# Side-chain preferences of an antibody Fv at a helix-turn-helix regulator

A glutamine on a helix marked the binding site, accompanied by charged neighbours and a hydrophobic patch. It belonged to a helix-turn-helix transcriptional regulator from Bacillales, against which variants of an antibody Fv were compared. All structures and binding effects described here were predicted by a model, and none was measured experimentally.

Target sequence: MDNKKPFYKLKGYLAENGIKQRDLAKQIGMSEVSLSQKINRAGSTFTIDEVKKICEVLGISADDFFLTQSFQKWEKKVV

Starting Fv: VH: QITLKESGPTLVKPTQTLTLTCTFSGFSLNKPLLGVSWIRQPPGKALEWLASIQLWDVKRYNPSLKSRLTVTKDTSKNQVVLTMTNMDPVDTATYYCARNISAYFDYWGQGTLVTVSS VL: DIQMTQSPSSLSTSVGDRVTITCRASQDIRDELAWYQQKPGKAPKLLIYDADTLESGVASRFSGSGSGTDFTFTISSLQPEDVATYFCQQSAKLPATFGQGTKLEIK

A model of the two together, with the target as the first chain:
Amino acid sequence: MDNKKPFYKLKGYLAENGIKQRDLAKQIGMSEVSLSQKINRAGSTFTIDEVKKICEVLGISADDFFLTQSFQKWEKKVV
Amino acid sequence: QITLKESGPTLVKPTQTLTLTCTFSGFSLNKPLLGVSWIRQPPGKALEWLASIQLWDVKRYNPSLKSRLTVTKDTSKNQVVLTMTNMDPVDTATYYCARNISAYFDYWGQGTLVTVSS
Amino acid sequence: DIQMTQSPSSLSTSVGDRVTITCRASQDIRDELAWYQQKPGKAPKLLIYDADTLESGVASRFSGSGSGTDFTFTISSLQPEDVATYFCQQSAKLPATFGQGTKLEIK
């Protein structure tokens, strides 16, 4: 599956909670550039370990934010 | 008004375990990445970050001290507790708790001096 | 760990003078640096974060600049209440690390 759409639910969550991508990147041991590329699906993909760290730090479900994104197109209205 | 206050013993003997409590008010740990950190300052020396704890019980420890440190929280009491084992005279310092947003510290307690001496 | 080196270690100058303190990181920290003021017997107070952003309620005579490894903290016109020790702190990588401090005094 070649998903080119950003992880919009994650982006919306960060914006809603005032979390900068660079602050999240720092918390999970990743560069801000790498995180941005992976969130926007610009040529890099998250590893399982990276998804786990993000979910732990933010208190979010991998199912909701990484696995079911294609079902839920309403993040723009929430954000 | 955001405040933090450290409490606990001011004198500990070598090898004992230090337990310090940070009680805070004016905020709660209700946002991801918002946390409370413990930072110490030995007399005449630079500040040294020890540990932090965040909303989802995400804990971080200074690698040089991680085997001796435990941080916990009680969100119902707005408290964070630091435990440091096997205290030594070199651990004599003023211990602060501070609120952190990411990795900088916008509000600090007044600090408590802990002396480790026989 | 990222080492933070401040210069000078102490400074004595006159009210109204421009004060400059520098901080060097042992590796690139982009703009992820904070400056703190600590008066004797008191906790540090955050003045500047992200190298150049003034914390709310902090006087405009305080400023910061720099990126990468070299950073500068400036007091444009020294006031008597600015007597303190000033610290830089990198926020780019855990563990957070602090400079050794610069003690500022008035002649």
């Amino acid at each position: 599956m070649d998903n080119k759409k950003p992880f919009y639910k994650l982006k919306g969550y960060l914006a809603e909670n005032g979390i900068k991508q660079r602050d999240l990147a720092k918390q999970i041991g990743m560069s801000e550039v790498s995180l941005s590329q992976k969130i926007n699906r610009a040529g890099s993909t998250f590893t399982i370990d990276e998804v786990k760290k993000i979910c732990e730090v933010l208190g979010i479900s991998a199912d909701d934010f990484f696995l079911t994104q294609s079902f839920q197109k309403w993040e723009k209205k929430v954000v | 008004q955001i405040t933090l206050k450290e409490s606990g013993p001011t004198l500990v003997k070598p090898t004992q375990t230090l337990t310090l409590t940070c009680t805070f008010s004016g905020f709660s740990l209700n946002k991801p990445l918002l946390g409370v950190s413990w930072i110490r300052q030995p007399p005449g020396k630079a500040l040294e970050w020890l540990a932090s704890i965040q909303l989802w019980d995400v804990k971080r420890y200074n690698p040089s001290l991680k085997s001796r440190l435990t941080v916990t929280k009680d969100t119902s009491k707005n408290q964070v507790v630091l435990t440091m084992t096997n205290m030594d005279p070199v651990d004599t310092a003023t211990y602060y708790c501070a609120r952190n947003i990411s990795a900088y510290f916008d509000y600090w307690g007044q600090g408590t001096l802990v002396t480790v001496s026989s | 760990d990222i080492q933070m080196t401040q210069s000078p270690s102490s400074l004595s100058t006159s009210v109204g003078d421009r004060v400059t303190i520098t901080c060097r990181a042992s590796q690139d920290i982009r703009d992820e640096l904070a400056w703190y003021q600590q008066k004797p017997g008191k906790a540090p107070k955050l003045l500047i974060y992200d190298a150049d952003t003034l914390e709310s309620g902090v006087a405009s005579r305080f400023s910061g600049s720099g990126s990468g490894t070299d950073f500068t903290f400036t007091i444009s016109s020294l006031q008597p209440e600015d007597v303190a020790t000033y610290f830089c702190q990198q926020s780019a990588k855990l563990p957070a690390t602090f400079g050794q401090g610069t003690k500022l005094e008035i002649k």

HC and LC denote the antibody's heavy and light chains, each numbered sequentially; residues without a chain label belong to the target. Initially, HC Q54 and HC R60 hydrogen-bonded to the glutamine, Q27, while HC P32, HC L33 and HC W56 covered Y13, I19, V57 and L58. Acidic LC residues paired with R22 and K26. Each variant was built on and compared with the working design, the best up to that point.

## 1. HC P32I/Q54W

HC P32I/Q54W gave a poorer predicted binder than the starting design. The proline had rested against Y13, I19 and L58, and the glutamine had hydrogen-bonded to Q27. The variant could not be placed reliably on the target, and neither mutation could be blamed individually.

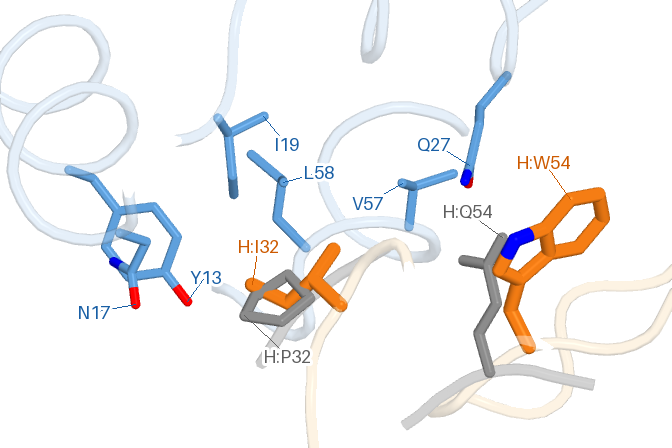
HC P32I/Q54W near Y13, I19, Q27 and L58, with old side chains gray, new ones orange and target residues blue. Here and below, any dashes link polar atoms that lie close in one sampled model; a bond that most other predictions lack is treated as absent in the text.

## 2. HC Q54N/S102T

With HC Q54N/S102T, the modelled interaction became weaker. The original side chains had hydrogen-bonded to Q27 and D23, respectively. A shorter amide or an added methyl group might disturb such bonds, but the new complex was too uncertain to tell.

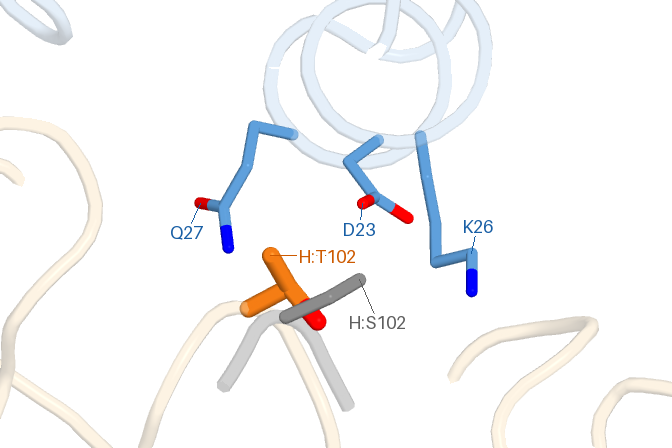
HC S102T beside D23, K26 and Q27.

## 3. LC S91R

LC S91R left predicted binding about the same and was not retained. The serine's backbone hydrogen bond to K26 gave way to an arginine salt bridge with D23, while hydrogen bonds appeared from HC S102 to Q27 and from the LC A92 backbone to K26. Repulsion between the arginine and nearby R22 may have offset these gains.

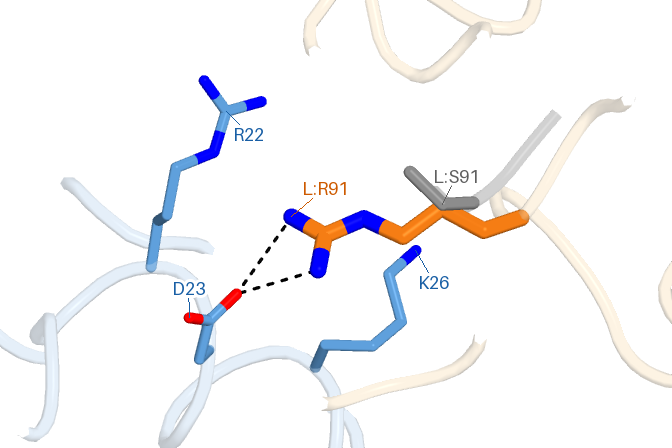
LC S91R among R22, D23 and K26.

## 4. LC D31Y/S91D

The LC D31Y/S91D design was a poorer predicted binder. Previously, LC D31 had formed a salt bridge with R22, and LC S91 had bonded to K26 through its backbone. Removing the charge facing R22 was a plausible cost, although no dependable structure emerged and the mutations were not separated.

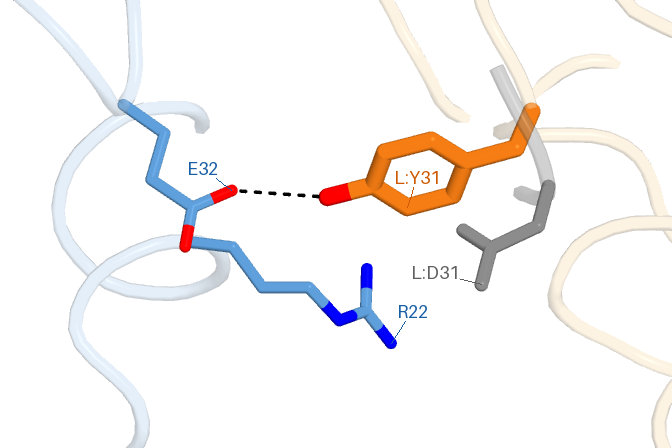
LC D31Y with target residues R22 and E32.

## 5. HC S102N

HC S102N made little difference to the modelled interaction, and serine stayed. Asparagine still lay against D23 but lacked the serine's hydrogen bond to it, suggesting that this bond was dispensable in this setting.

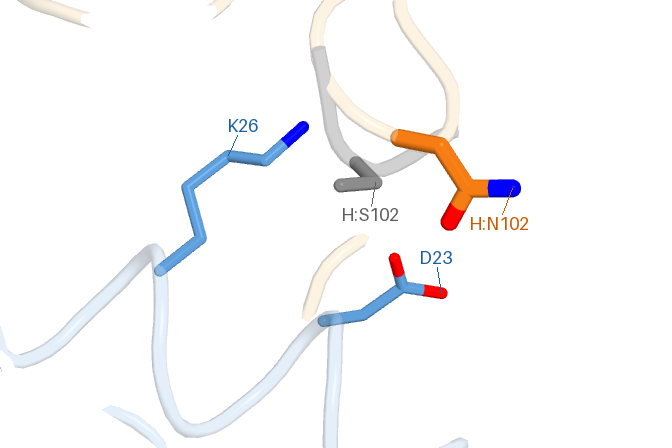
HC S102N next to D23 and K26.

## 6. LC S91H

LC S91H strengthened the modelled interaction and entered the working design. Histidine made the same backbone hydrogen bond to K26 as serine had, and LC E32 came close to the similarly charged D23. These contacts did not explain the improvement.

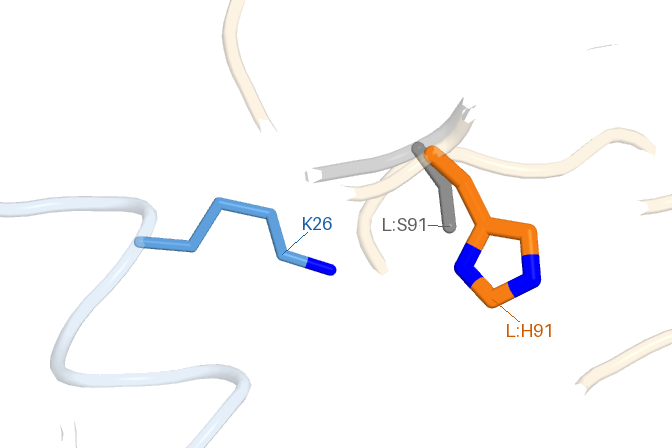
LC S91H alongside K26.

## 7. HC P32L

HC P32L produced a far poorer predicted binder. Proline had sat against Y13, I19 and L58, whereas the leucine variant found no convincing orientation. Since leucine is also hydrophobic, the proline's compact shape or its restraint of the CDR-H1 backbone probably mattered, consistent with design 1.

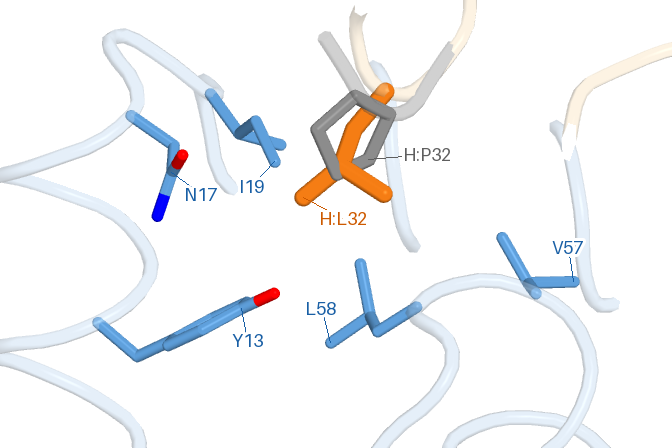
HC P32L facing Y13, I19 and L58.

## 8. HC V58M

The modelled interaction weakened with HC V58M. This CDR-H2 valine had leaned on the target's V57. The longer, more flexible methionine may have fitted less well, but its contacts could not be assigned with confidence.

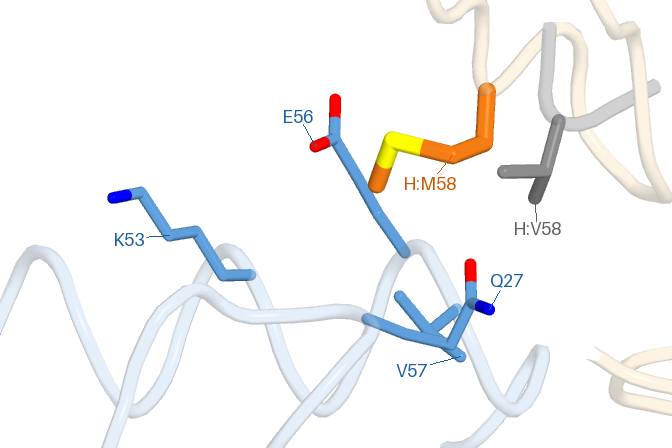
HC V58M near target residues Q27, K53, E56 and V57.

## 9. HC R60Y

HC R60Y yielded a comparable predicted binder, so arginine remained. In the working design, arginine hydrogen-bonded to the Q27 backbone. Tyrosine preserved that bond and added both packing and a bond to the Q27 side chain, implying that positive charge was not essential here.

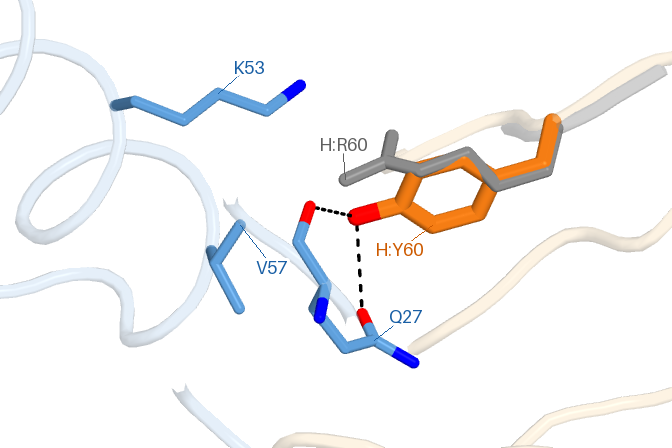
HC R60Y with Q27, K53 and V57.

## 10. HC A103F

HC A103F made a better predicted binder and was carried forward with LC S91H. The CDR-H3 alanine had only grazed K26, whereas phenylalanine lay against K26 and Q27, whose methylene groups offer nonpolar surface beneath their polar tips. Covering that surface probably helped.

Nearby, HC S102 gained a hydrogen bond to K26 and stopped packing against D23, while LC E32 settled against K26 and no longer crowded D23. LC D50 lost a salt bridge with K20.

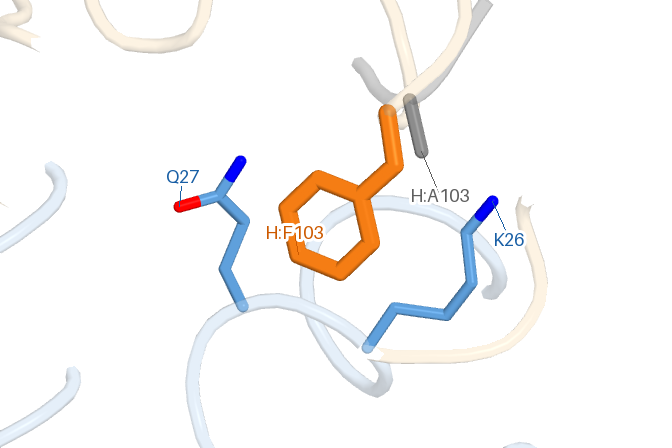
HC A103F beside K26 and Q27.

## 11. HC F103L

After HC F103L, the modelled interaction was much weaker. Leucine scarcely reached K26 and Q27, which the ring had covered, although HC S102 regained its packing against D23. Together with the alanine result, this suggested a need for the reach and flat face of an aromatic ring.

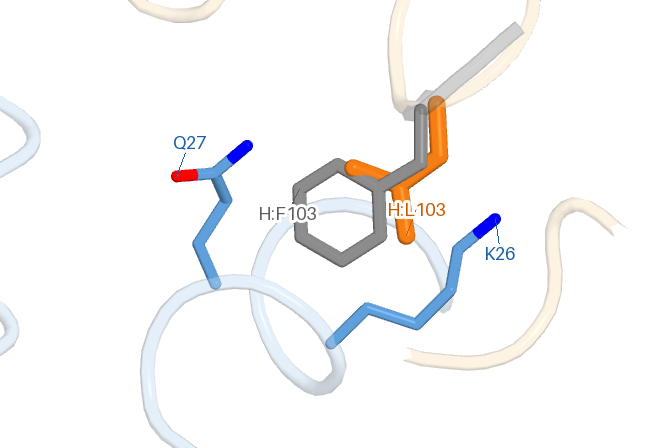
HC F103L beside K26 and Q27.

## 12. HC L33K/LC D50I

Combining HC L33K with LC D50I gave a much poorer predicted binder, with no trustworthy bound structure. The leucine had nestled against I19, D23 and Q27, while the aspartate by then only brushed R22. Burying a lysine charge seemed the likelier cause, but neither mutation was examined alone.

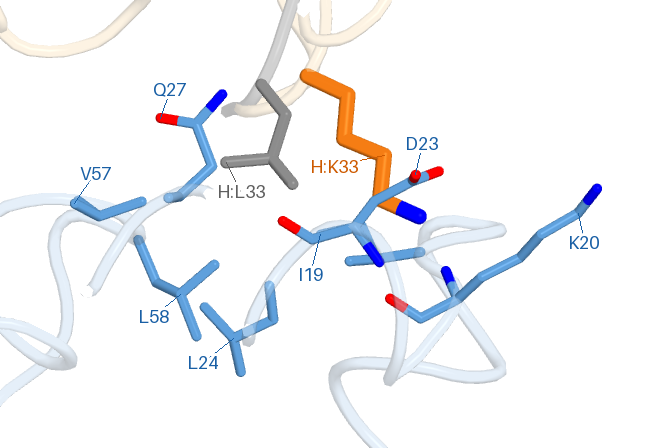
HC L33K laid onto the earlier design's pose, near I19, D23, L24 and Q27.

## 13. HC Q54Y/LC R30E

With HC Q54Y/LC R30E the modelled interaction grew stronger, and both mutations joined the working design. Tyrosine kept the glutamine's hydrogen bond to Q27 and added packing against it. In CDR-L1, an arginine close to the like-charged R22 became a glutamate that formed a salt bridge with it. Either mutation or both could have supplied the gain, which came despite HC P32 losing contact with Y13.

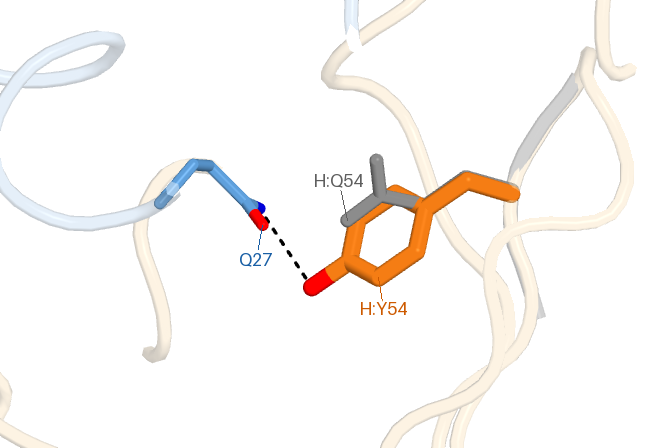
HC Q54Y next to Q27.

## 14. HC W56R

HC W56R resulted in a poorer predicted binder. Tryptophan had covered L58 and G59 and hydrogen-bonded to the L58 backbone. Arginine kept only the G59 contact, its flexible, charged side chain apparently a poor substitute for a ring at this helix end.

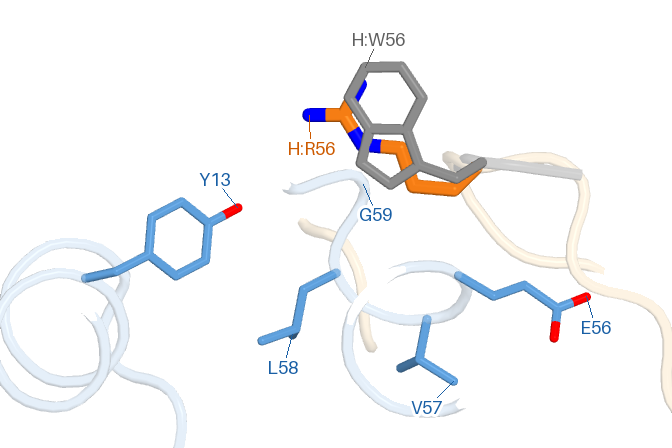
HC W56R near Y13, V57, L58 and G59.

## 15. HC W56Y

Predicted binding was essentially unchanged by HC W56Y, and tryptophan was kept. Tyrosine lost the bond to the L58 backbone but still rested on L58 and G59. Aromatic packing therefore appeared to matter more than the hydrogen bond.

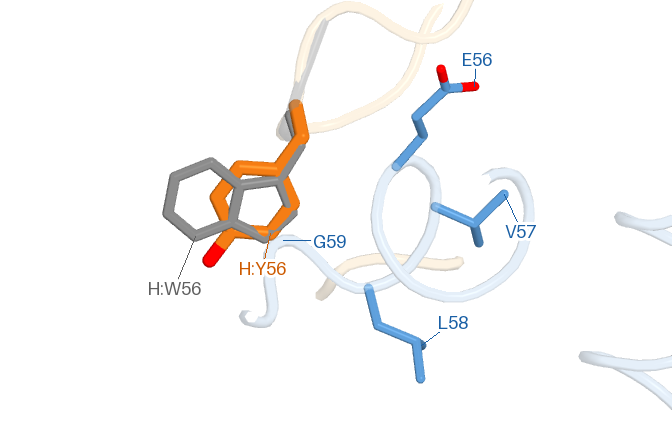
HC W56Y with E56, V57, L58 and G59.

## 16. LC A92Q

LC A92Q gave a similar predicted binder and was not adopted. Alanine and glutamine both made only glancing contact with K26, so the longer side chain seemed to find no useful partner.

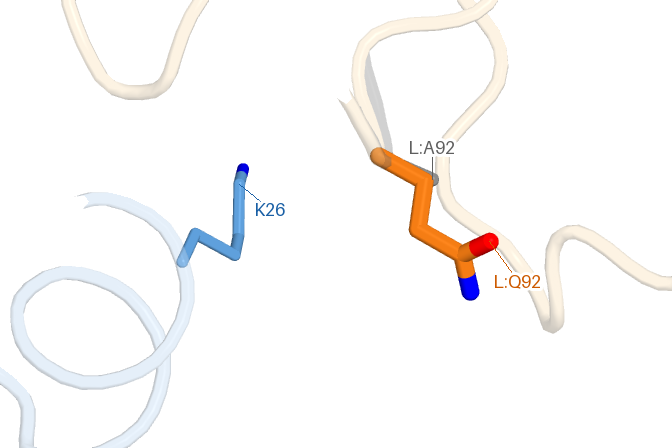
LC A92Q alongside K26.

## 17. HC W56A

HC W56A weakened the modelled interaction. The tryptophan's packing and its bond to the L58 backbone disappeared, leaving alanine to skim E56, V57 and G59. HC P32 regained contact with Y13, but this apparently could not replace the ring.

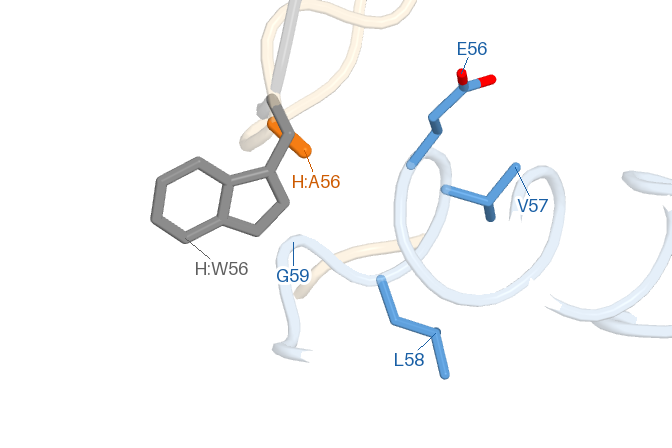
HC W56A facing E56, V57, L58 and G59.

## 18. HC L33A

The HC L33A variant was a poorer predicted binder. Leucine had spanned I19, D23 and Q27, but alanine reached only D23. HC Y54 also lost its hydrogen bond to Q27, and HC S102 lost its bond to D23 and its backbone bond to K26. The leucine may thus have helped position neighbouring loops.

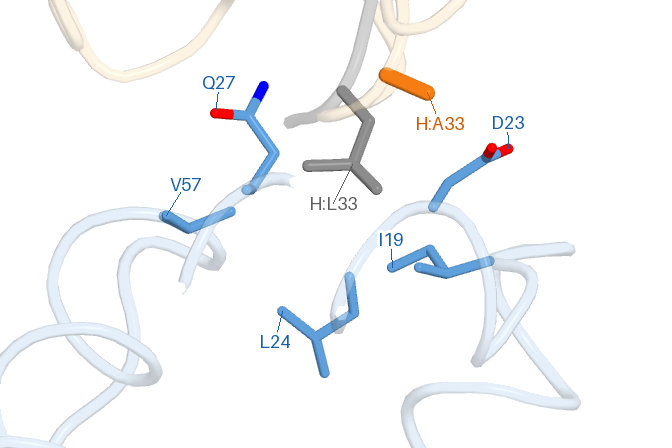
HC L33A among I19, D23, L24, Q27 and V57.

## The preferred interface

Design 13 was the best overall and a far better predicted binder than the start. It carried HC Q54Y/A103F and LC R30E/S91H.

Final Fv: VH: QITLKESGPTLVKPTQTLTLTCTFSGFSLNKPLLGVSWIRQPPGKALEWLASIYLWDVKRYNPSLKSRLTVTKDTSKNQVVLTMTNMDPVDTATYYCARNISFYFDYWGQGTLVTVSS VL: DIQMTQSPSSLSTSVGDRVTITCRASQDIEDELAWYQQKPGKAPKLLIYDADTLESGVASRFSGSGSGTDFTFTISSLQPEDVATYFCQQHAKLPATFGQGTKLEIK

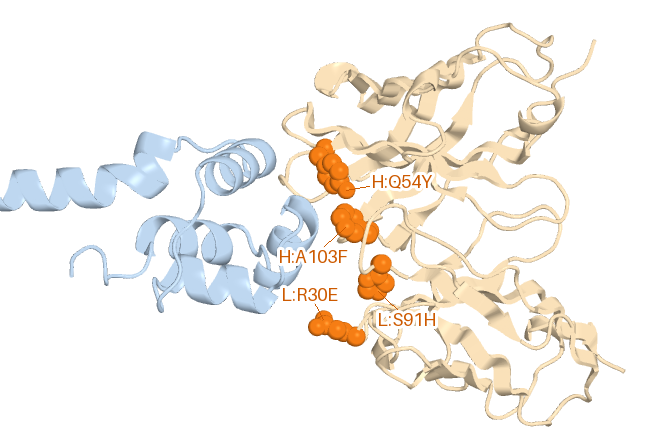
The final complex, with the target pale blue, the binder pale orange and side chains that differ from the start as orange spheres.

The predictions favored hydrophobic coverage by the heavy chain: proline at HC 32 against I19 and L58, leucine at HC 33 across I19, D23 and Q27, and tryptophan or tyrosine at HC 56 over L58 and G59. Around K26 and Q27 they favored phenylalanine at HC 103, with hydrogen bonds supplied by HC Y54, HC S102 and arginine or tyrosine at HC 60. On the light chain, the preferred design met R22 and K26 with acidic residues at LC 30 to 32 and had histidine at LC 91, though LC E30 and HC Y54 were supported only as a pair.

The predictions argued against leucine at HC 32 or HC 103, methionine at HC 58, shortening HC 33 and removing the ring at HC 56. More tentatively, they discouraged a charge at HC 33 and positive side chains near R22.